# Designing a minibinder for a lipoprotein-related protein

Our target is a lipoprotein-related protein from Pseudomonadota.

Target sequence: MKKALLLASSVLLGSVLVGCQTSEDSTTMTQTTPAAMKTVTGTLAYRERIALPENAVVTVTLQDVSLMDAPAKVIATQTFETKGKQVPFAFELAYDSAQIDARHTYSVSARIELNGKLRFITDTHYGVITDDNNTNQVDLKLVGVSAN

Starting binder: MKLKLIRARNNGNLLDFEFSADSPEDREEFLREFKRRMRKYLKKKFGGDLIGFRMEEEEDEDREFVEVTVKYRDPKKDKDDPGYYKFILFLEEQ

Co-folded model of the target and the binder:
């Protein structure tokens, strides 16, 4: 009985699979509900005259920071190695706009790690999306991390 | 083990705030002291109020640190336009 239902599903599956592959580009784009992706773009840099090694890792994170008594909720993240390039670095955070509540506060932060050790980090709030000044673009200034 | 707030990164008379802690109970006292000093700073600096506080413990390969976000009301701005400070506090092991 369950396998007979799976066979009926396989008839639908055959039609759906062929249809999906045949119309993959156009049908997916015309049904843009799941493709309500938006982006936050910008640059990140620091002012120190310090060159990064090739294996430095940059992480940029978009978070919902509305609940001060709870951990920030990650909405999007981008991680990349510098590969010998130096600041400023461009970033592009893609996020599902359906996750955005107009009453919420969203922040972009970034960090740079060298061999797994924190070296540079944003040290202030960079409001985006629902921010009065910035919606979809922000430039980040990172500061050096020193535990002197 | 000592817990030391070595440096508030980014702008404040809370820079170089130090607090020694030998136990988990001392961490709670640190939080109370940090908030108390932050309230005093905000009030003295521009008559502001502390309206939110987030603390997230993190670590890298060698060190533990804490990211602190302070949300405050600036009386020169609308109540719907809060200010923020973000601090990086290093935990020193000794």
């Amino acid at each position: 009985m369950k396998k007979a239902l799976l066979l009926a599903s396989s008839v639908l599956l055959g039609s759906v699979l062929v249809g999906c592959q045949t119309s993959e580009d156009s049908t997916t784009m015309t049904q843009t509900t799941p493709a309500a992706m938006k982006t936050v773009t910008g640059t990140l840099a620091y002012r120190e005259r310090i060159a990064l090694p090739e294996n430095a890792v940059v992480t940029v994170t978009l978070q919902d920071v509305s609940l001060m008594d709870a951990p920030a909720k990650v909405i999007a993240t981008q991680t990349f190695e510098t590969k010998g390039k130096q600041v400023p670095f461009a970033f592009e955070l893609a996020y599902d706009s359906a996750q955005i509540d107009a009453r919420h506060t969203y922040s972009v932060s970034a960090r740079i790690e060298l061999n797994g050790k924190l070296r540079f980090i944003t040290d202030t709030h960079y409001g985006v999306i629902t921010d009065d000044n910035n919606t979809n673009q922000v430039d980040l200034k990172l500061v050096g991390v020193s535990a002197n | 083990m000592k817990l030391k707030l070595i440096r508030a990164r980014n702008n404040g008379n809370l820079l170089d705030f130090e607090f020694s802690a030998d136990s988990p109970e001392d961490r709670e006292e640190f939080l109370r002291e940090f908030k108390r000093r932050m309230r005093k700073y905000l009030k003295k600096k521009f008559g502001g109020d502390l309206i939110g506080f987030r603390m997230e413990e993190e670590e890298d390969e060698d060190r533990e640190f804490v990211e602190v976000t302070v949300k405050y009301r600036d009386p020169k701005k609308d109540k719907d336009d809060p200010g923020y400070y973000k601090f990086i506090l290093f935990l020193e092991e000794q």

Every structure and binding outcome here is predicted by computation, and none has been measured.

## The binder's first strand and loop

We begin with R9A/N10Q/F53H. Binder R9 grazes target D123, V143 and S146, N10 grazes target D123, and F53 brushes target M68 and D69. The variant is predicted to bind far more tightly, so it becomes the parent, the design we build on.

A9 makes a backbone hydrogen bond with target S146, Q10 rests against target V143 and V145, and neighbouring N11 bonds to target E48 and G144. H53 remains peripheral. Perhaps removing the long arginine lets the backbones approach, though no substitution is tested alone.

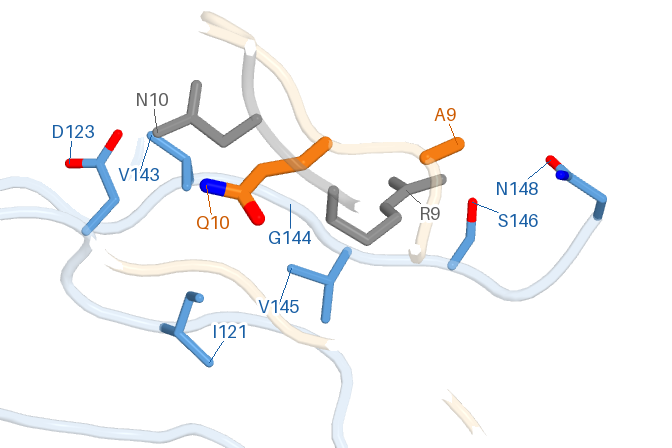
R9A and N10Q near target V143, V145 and S146, with old side chains gray, new ones orange and target residues blue. Throughout, dashed lines are the polar contacts of just the one model drawn; the text goes by what most predictions agree on, which may be fewer bonds.

## The binder's fourth strand

Next comes F17I/R63I/K86T. F17 has no stable target partner, R63 skims target A147, and K86 lies against target D123, pairing backbones with it. This trial is predicted to weaken binding, and we keep the parent.

I63 reaches target V145 and T86 moves to target T124 and H125. The binder shifts and loses the bond from A9 to target S146, which may outweigh those gains.

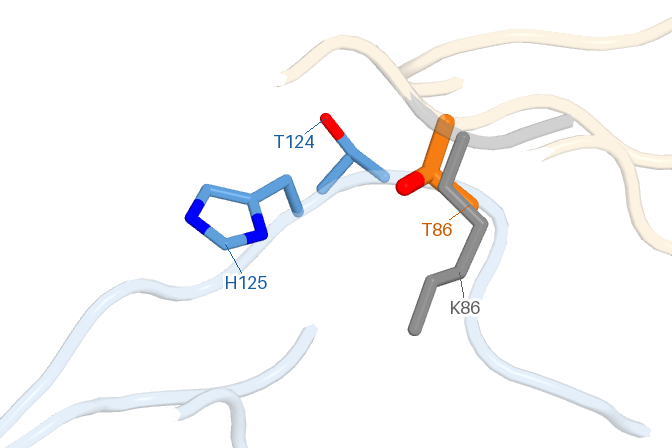
K86T beside target T124 and H125.

In R63I/P82I/Y84L, we again replace the lightly engaged R63, along with P82, which has no lasting contact, and Y84, which leans on target H125 and bonds through its backbone to target T124. The combination is predicted to be very harmful.

I63 meets target V145, I82 meets target T105, and L84 keeps target H125, but contacts from A9, Q10 and N11 disappear. Leucine may be a poor replacement for a broad aromatic ring.

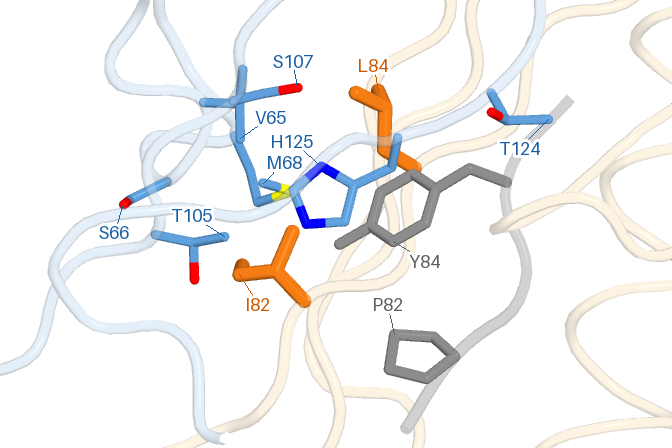
Y84L and P82I among target V65, T105, T124 and H125.

What about K4R/M38L/K86T? Only K86 steadily engages the target, at D123. Binding is predicted to be much weaker.

T86 still touches target D123, but without the backbone pairing, and the binder moves. Branched threonine may disturb the strand's placement, or the other substitutions may act through the fold.

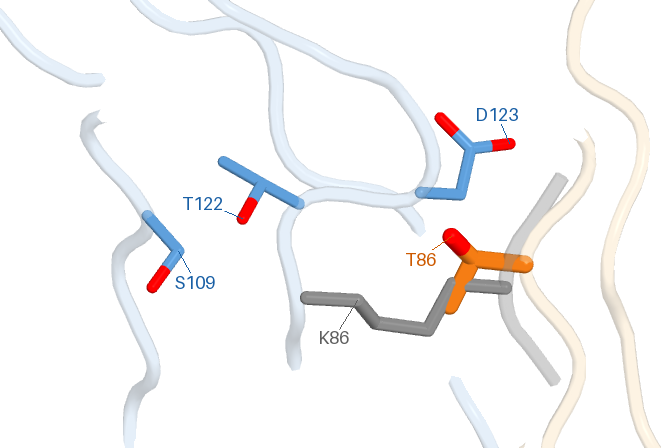
K86T near target S109, T122 and D123.

Now take A9N/H53V/Y84L. A9 bonds to target S146, H53 brushes target M68 and D69, and Y84 engages target T124 and H125. This variant is predicted to bind far more weakly.

L84 preserves those contacts and adds target V65, while V53 stays marginal. N9 loses the backbone bond, so the trouble here could lie in the first strand.

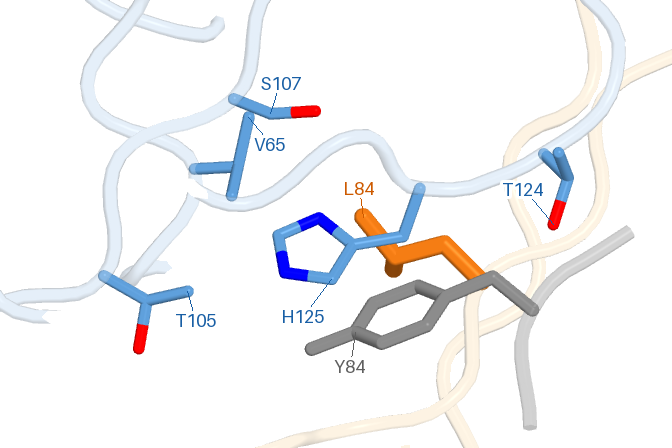
Y84L with target V65, T124 and H125.

## The binder's first three strands

Our next trial is R7Y/E56D/K71N. R7 has no regular partner, E56 skirts target P71 and A72, and K71 rests on target M68. These changes are predicted to weaken binding greatly.

Y7 covers target I121, V143 and V145 and bonds to target D123. D56 bonds to the backbone of target A72, and N71 meets target V65. These attractive contacts may come at the expense of those lost from A9, Q10 and N11.

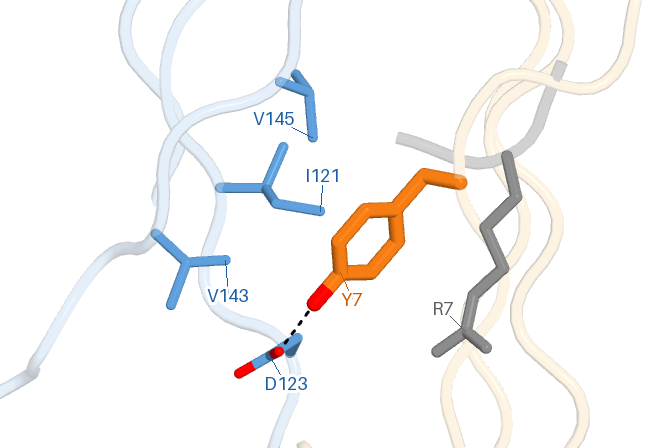
R7Y against target I121, D123, V143 and V145.

Consider A8M/A9E/D62S. A8 lightly touches target V145 and S146, A9 bonds to that serine, and D62 forms a salt bridge with target K117. The set is predicted to be severely harmful.

No reliable binding arrangement emerges, so we have no new contacts to read. Removing a salt bridge while placing glutamate near the acidic target D123 is a plausible cause.

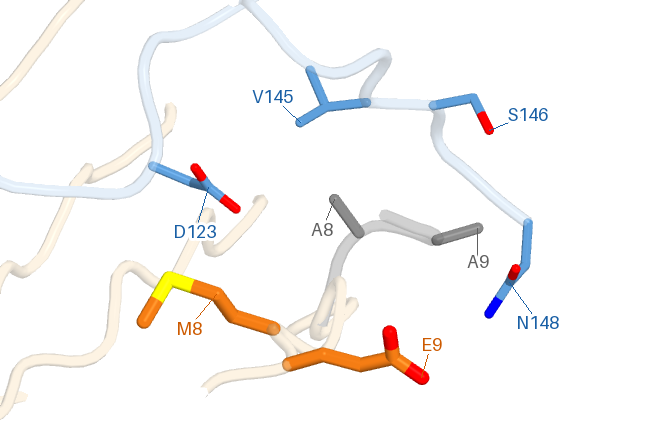
A8M and A9E overlaid on the parent's pose, near target D123, V145 and S146.

With Q10R/E58Q/R63Y, we alter Q10's contact with target V143 and V145, E58's salt bridge to target R111, and R63's faint touch on target A147. Predicted binding falls sharply.

Again the binder cannot be placed with confidence. Neutral glutamine cannot keep the salt bridge, and arginine may suit the valine surface poorly.

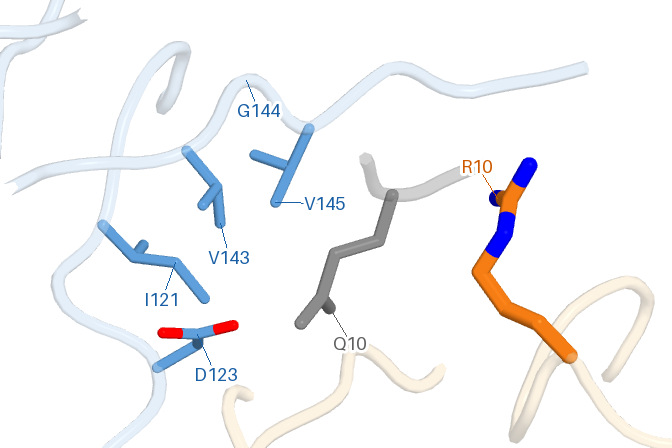
Q10R overlaid on the parent's pose, near target I121, V143 and V145.

## The periphery and the fourth strand

In L14D/K43R/P82I, none of the original residues has a steady target contact. The variant is predicted to bind more tightly and becomes our parent, carrying R9A/N10Q/F53H with it.

The replacements make no steady contact either, yet the binder settles differently. The backbones of Q10 and N11 now bond to target D123, and Q10 also bonds to target T124, while A9 releases target S146. The effect is presumably indirect, and the contacts do not reveal which substitution matters.

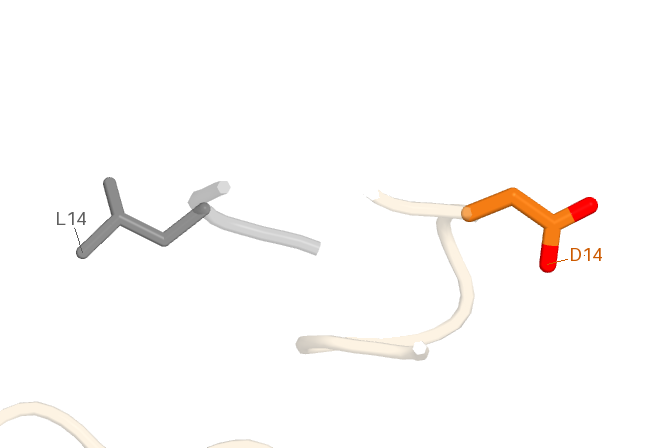
L14D, with no target residue close enough to be drawn.

From here we try H53V/E59F/Y84L. H53 grazes target M68, E59 has no stable partner, and Y84 now nestles against target V65, S66, T105 and H125. This is predicted to be very harmful.

V53 and F59 add no contacts, and L84 retains only target H125. The binder's first loop also loses bonds to target D123 and T124, suggesting that tyrosine helps hold the whole arrangement.

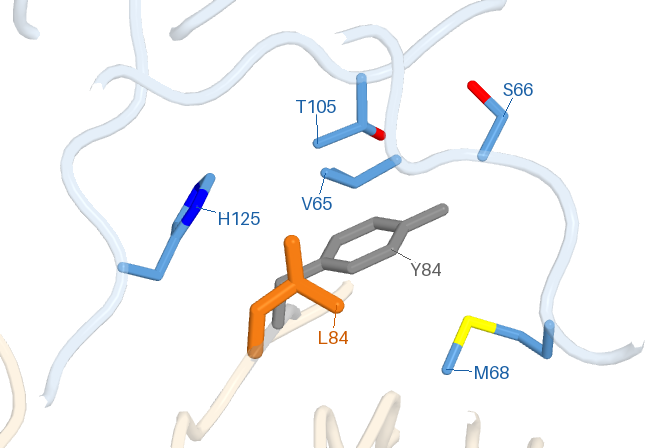
Y84L amid target V65, S66, T105 and H125.

A9N/G83K/Y84L changes that same tyrosine, along with A9, now just brushing target D123, and the unengaged G83. We get much weaker predicted binding.

N9 stays marginal and K83 finds no partner. L84 touches target T124 and H125 but leaves target V65, S66 and T105, again suggesting that leucine covers too little surface.

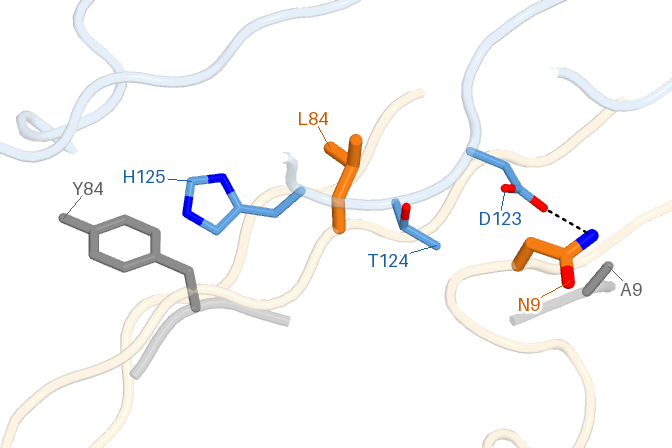
A9N and Y84L near target D123, T124 and H125.

## The target's stretch from K117 to H125

Turn to R7N/K77R/K86R. R7 bonds to the backbone of target G144, K77 skims target D132, and K86 lies along target T124 and H125. The trial is predicted to weaken binding substantially.

N7 and R77 have no lasting contacts. R86 bonds to target T122 and D123, while Q10 and N11 lose bonds to that aspartate. The fourth strand may be competing with the loop for one site.

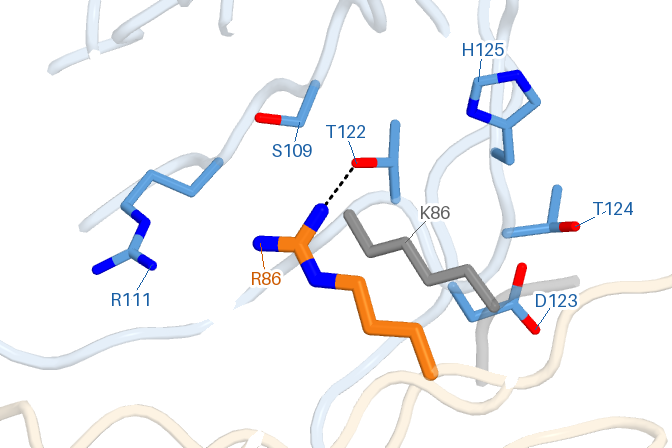
K86R beside target T122, D123, T124 and H125.

Then we have A9N/E61D/R63I. A9 and E61 lightly touch target D123 and K117, respectively. R63 bonds to the backbone of target L118 but sits near the like charge of target K117. The variant is predicted to bind more weakly.

D61 gains a salt bridge to target K117, I63 meets target V145, and N9 stays peripheral. Apparently this does not repay the lost hydrogen bonds, including R63's and the one from Q10 to target D123.

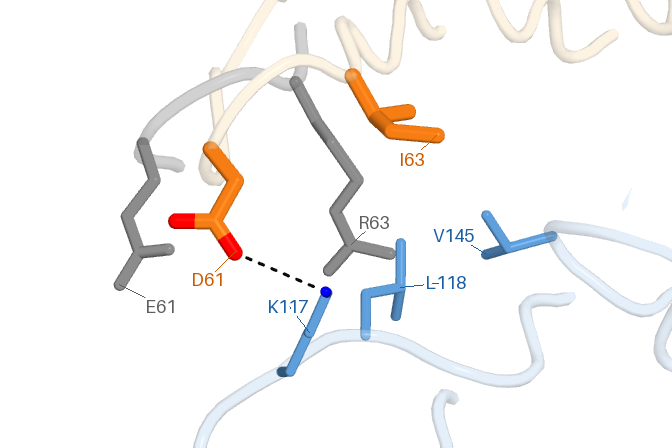
E61D and R63I with target K117, L118 and V145.

A9N/R63I/Y84L repeats the changes beside target D123 and L118 and also replaces the tyrosine spanning target V65, S66, T105 and H125. It is predicted to be highly harmful.

N9 remains marginal, I63 lies along target V145 to A147, and L84 keeps only target V65 and H125. The steeper decline than in the previous trial points toward Y84L, although E61D is also absent.

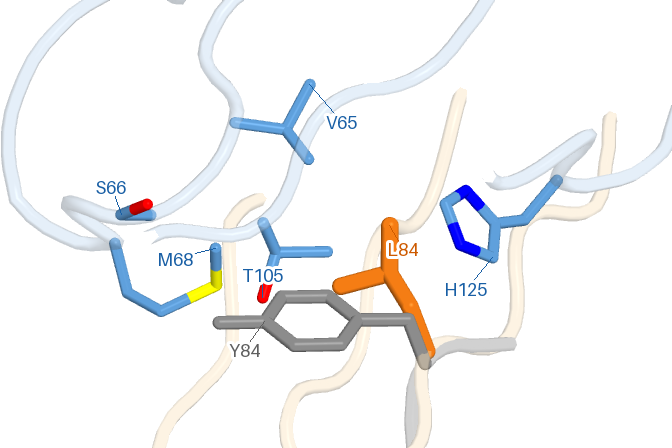
Y84L near target V65, S66, T105 and H125.

In G12Y/Y84M/K86E, we replace G12, whose backbone bonds to target D123, together with Y84 and K86, which both lean on target H125. Binding is predicted to be far weaker.

Y12 disengages, M84 holds target V65 and H125, and E86 pairs backbones with target D123 as the loop loses bonds there. Glycine may permit a turn that tyrosine resists.

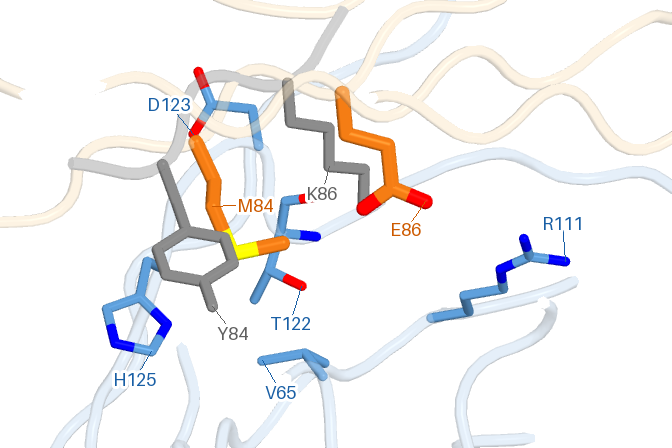
Y84M and K86E among target V65, D123 and H125.

## The whole interface

The best design combines R9A/N10Q/F53H with L14D/K43R/P82I. It has a confidently modelled interface and is predicted to bind far more tightly than the start.

Final binder: MKLKLIRAAQNGNDLDFEFSADSPEDREEFLREFKRRMRKYLRKKFGGDLIGHRMEEEEDEDREFVEVTVKYRDPKKDKDDIGYYKFILFLEEQ

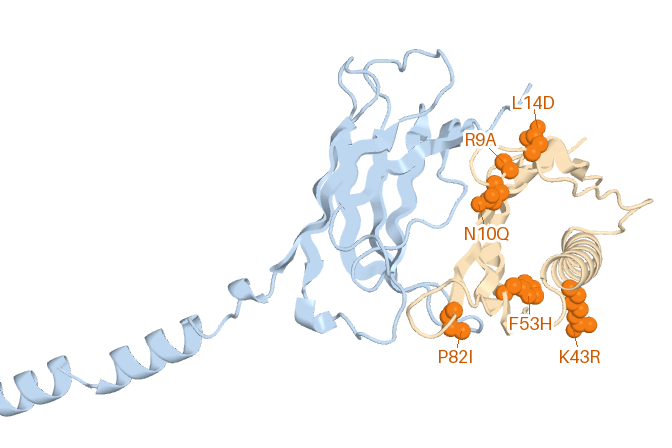
The final complex, with the target pale blue, the binder pale orange and side chains that differ from the start as orange spheres.

So what does this target want? Because substitutions came in groups, our preferences for single positions are inferences. The predictions favor a small residue at binder position 9, followed by Q10, N11 and G12, a loop that offers its backbone to target D123 and a glutamine to target T124. They also favor tyrosine at 84, spread across target V65, S66, T105 and H125, with lysine at 86 alongside.

Hydrophobic F65, I88 and F90, never varied here, cover target L118, I121 and V145. Long charged side chains supply other contacts: E58 pairs with target R111, K71 rests on target M68, and R7, R54 and R63 bond to the target's backbone.

The predictions disfavor combinations that put leucine or methionine at 84, asparagine or glutamate at 9, or a replacement at K86 or R63. Above all, they warn against gaining a local contact at the cost of dislodging the binder's first loop.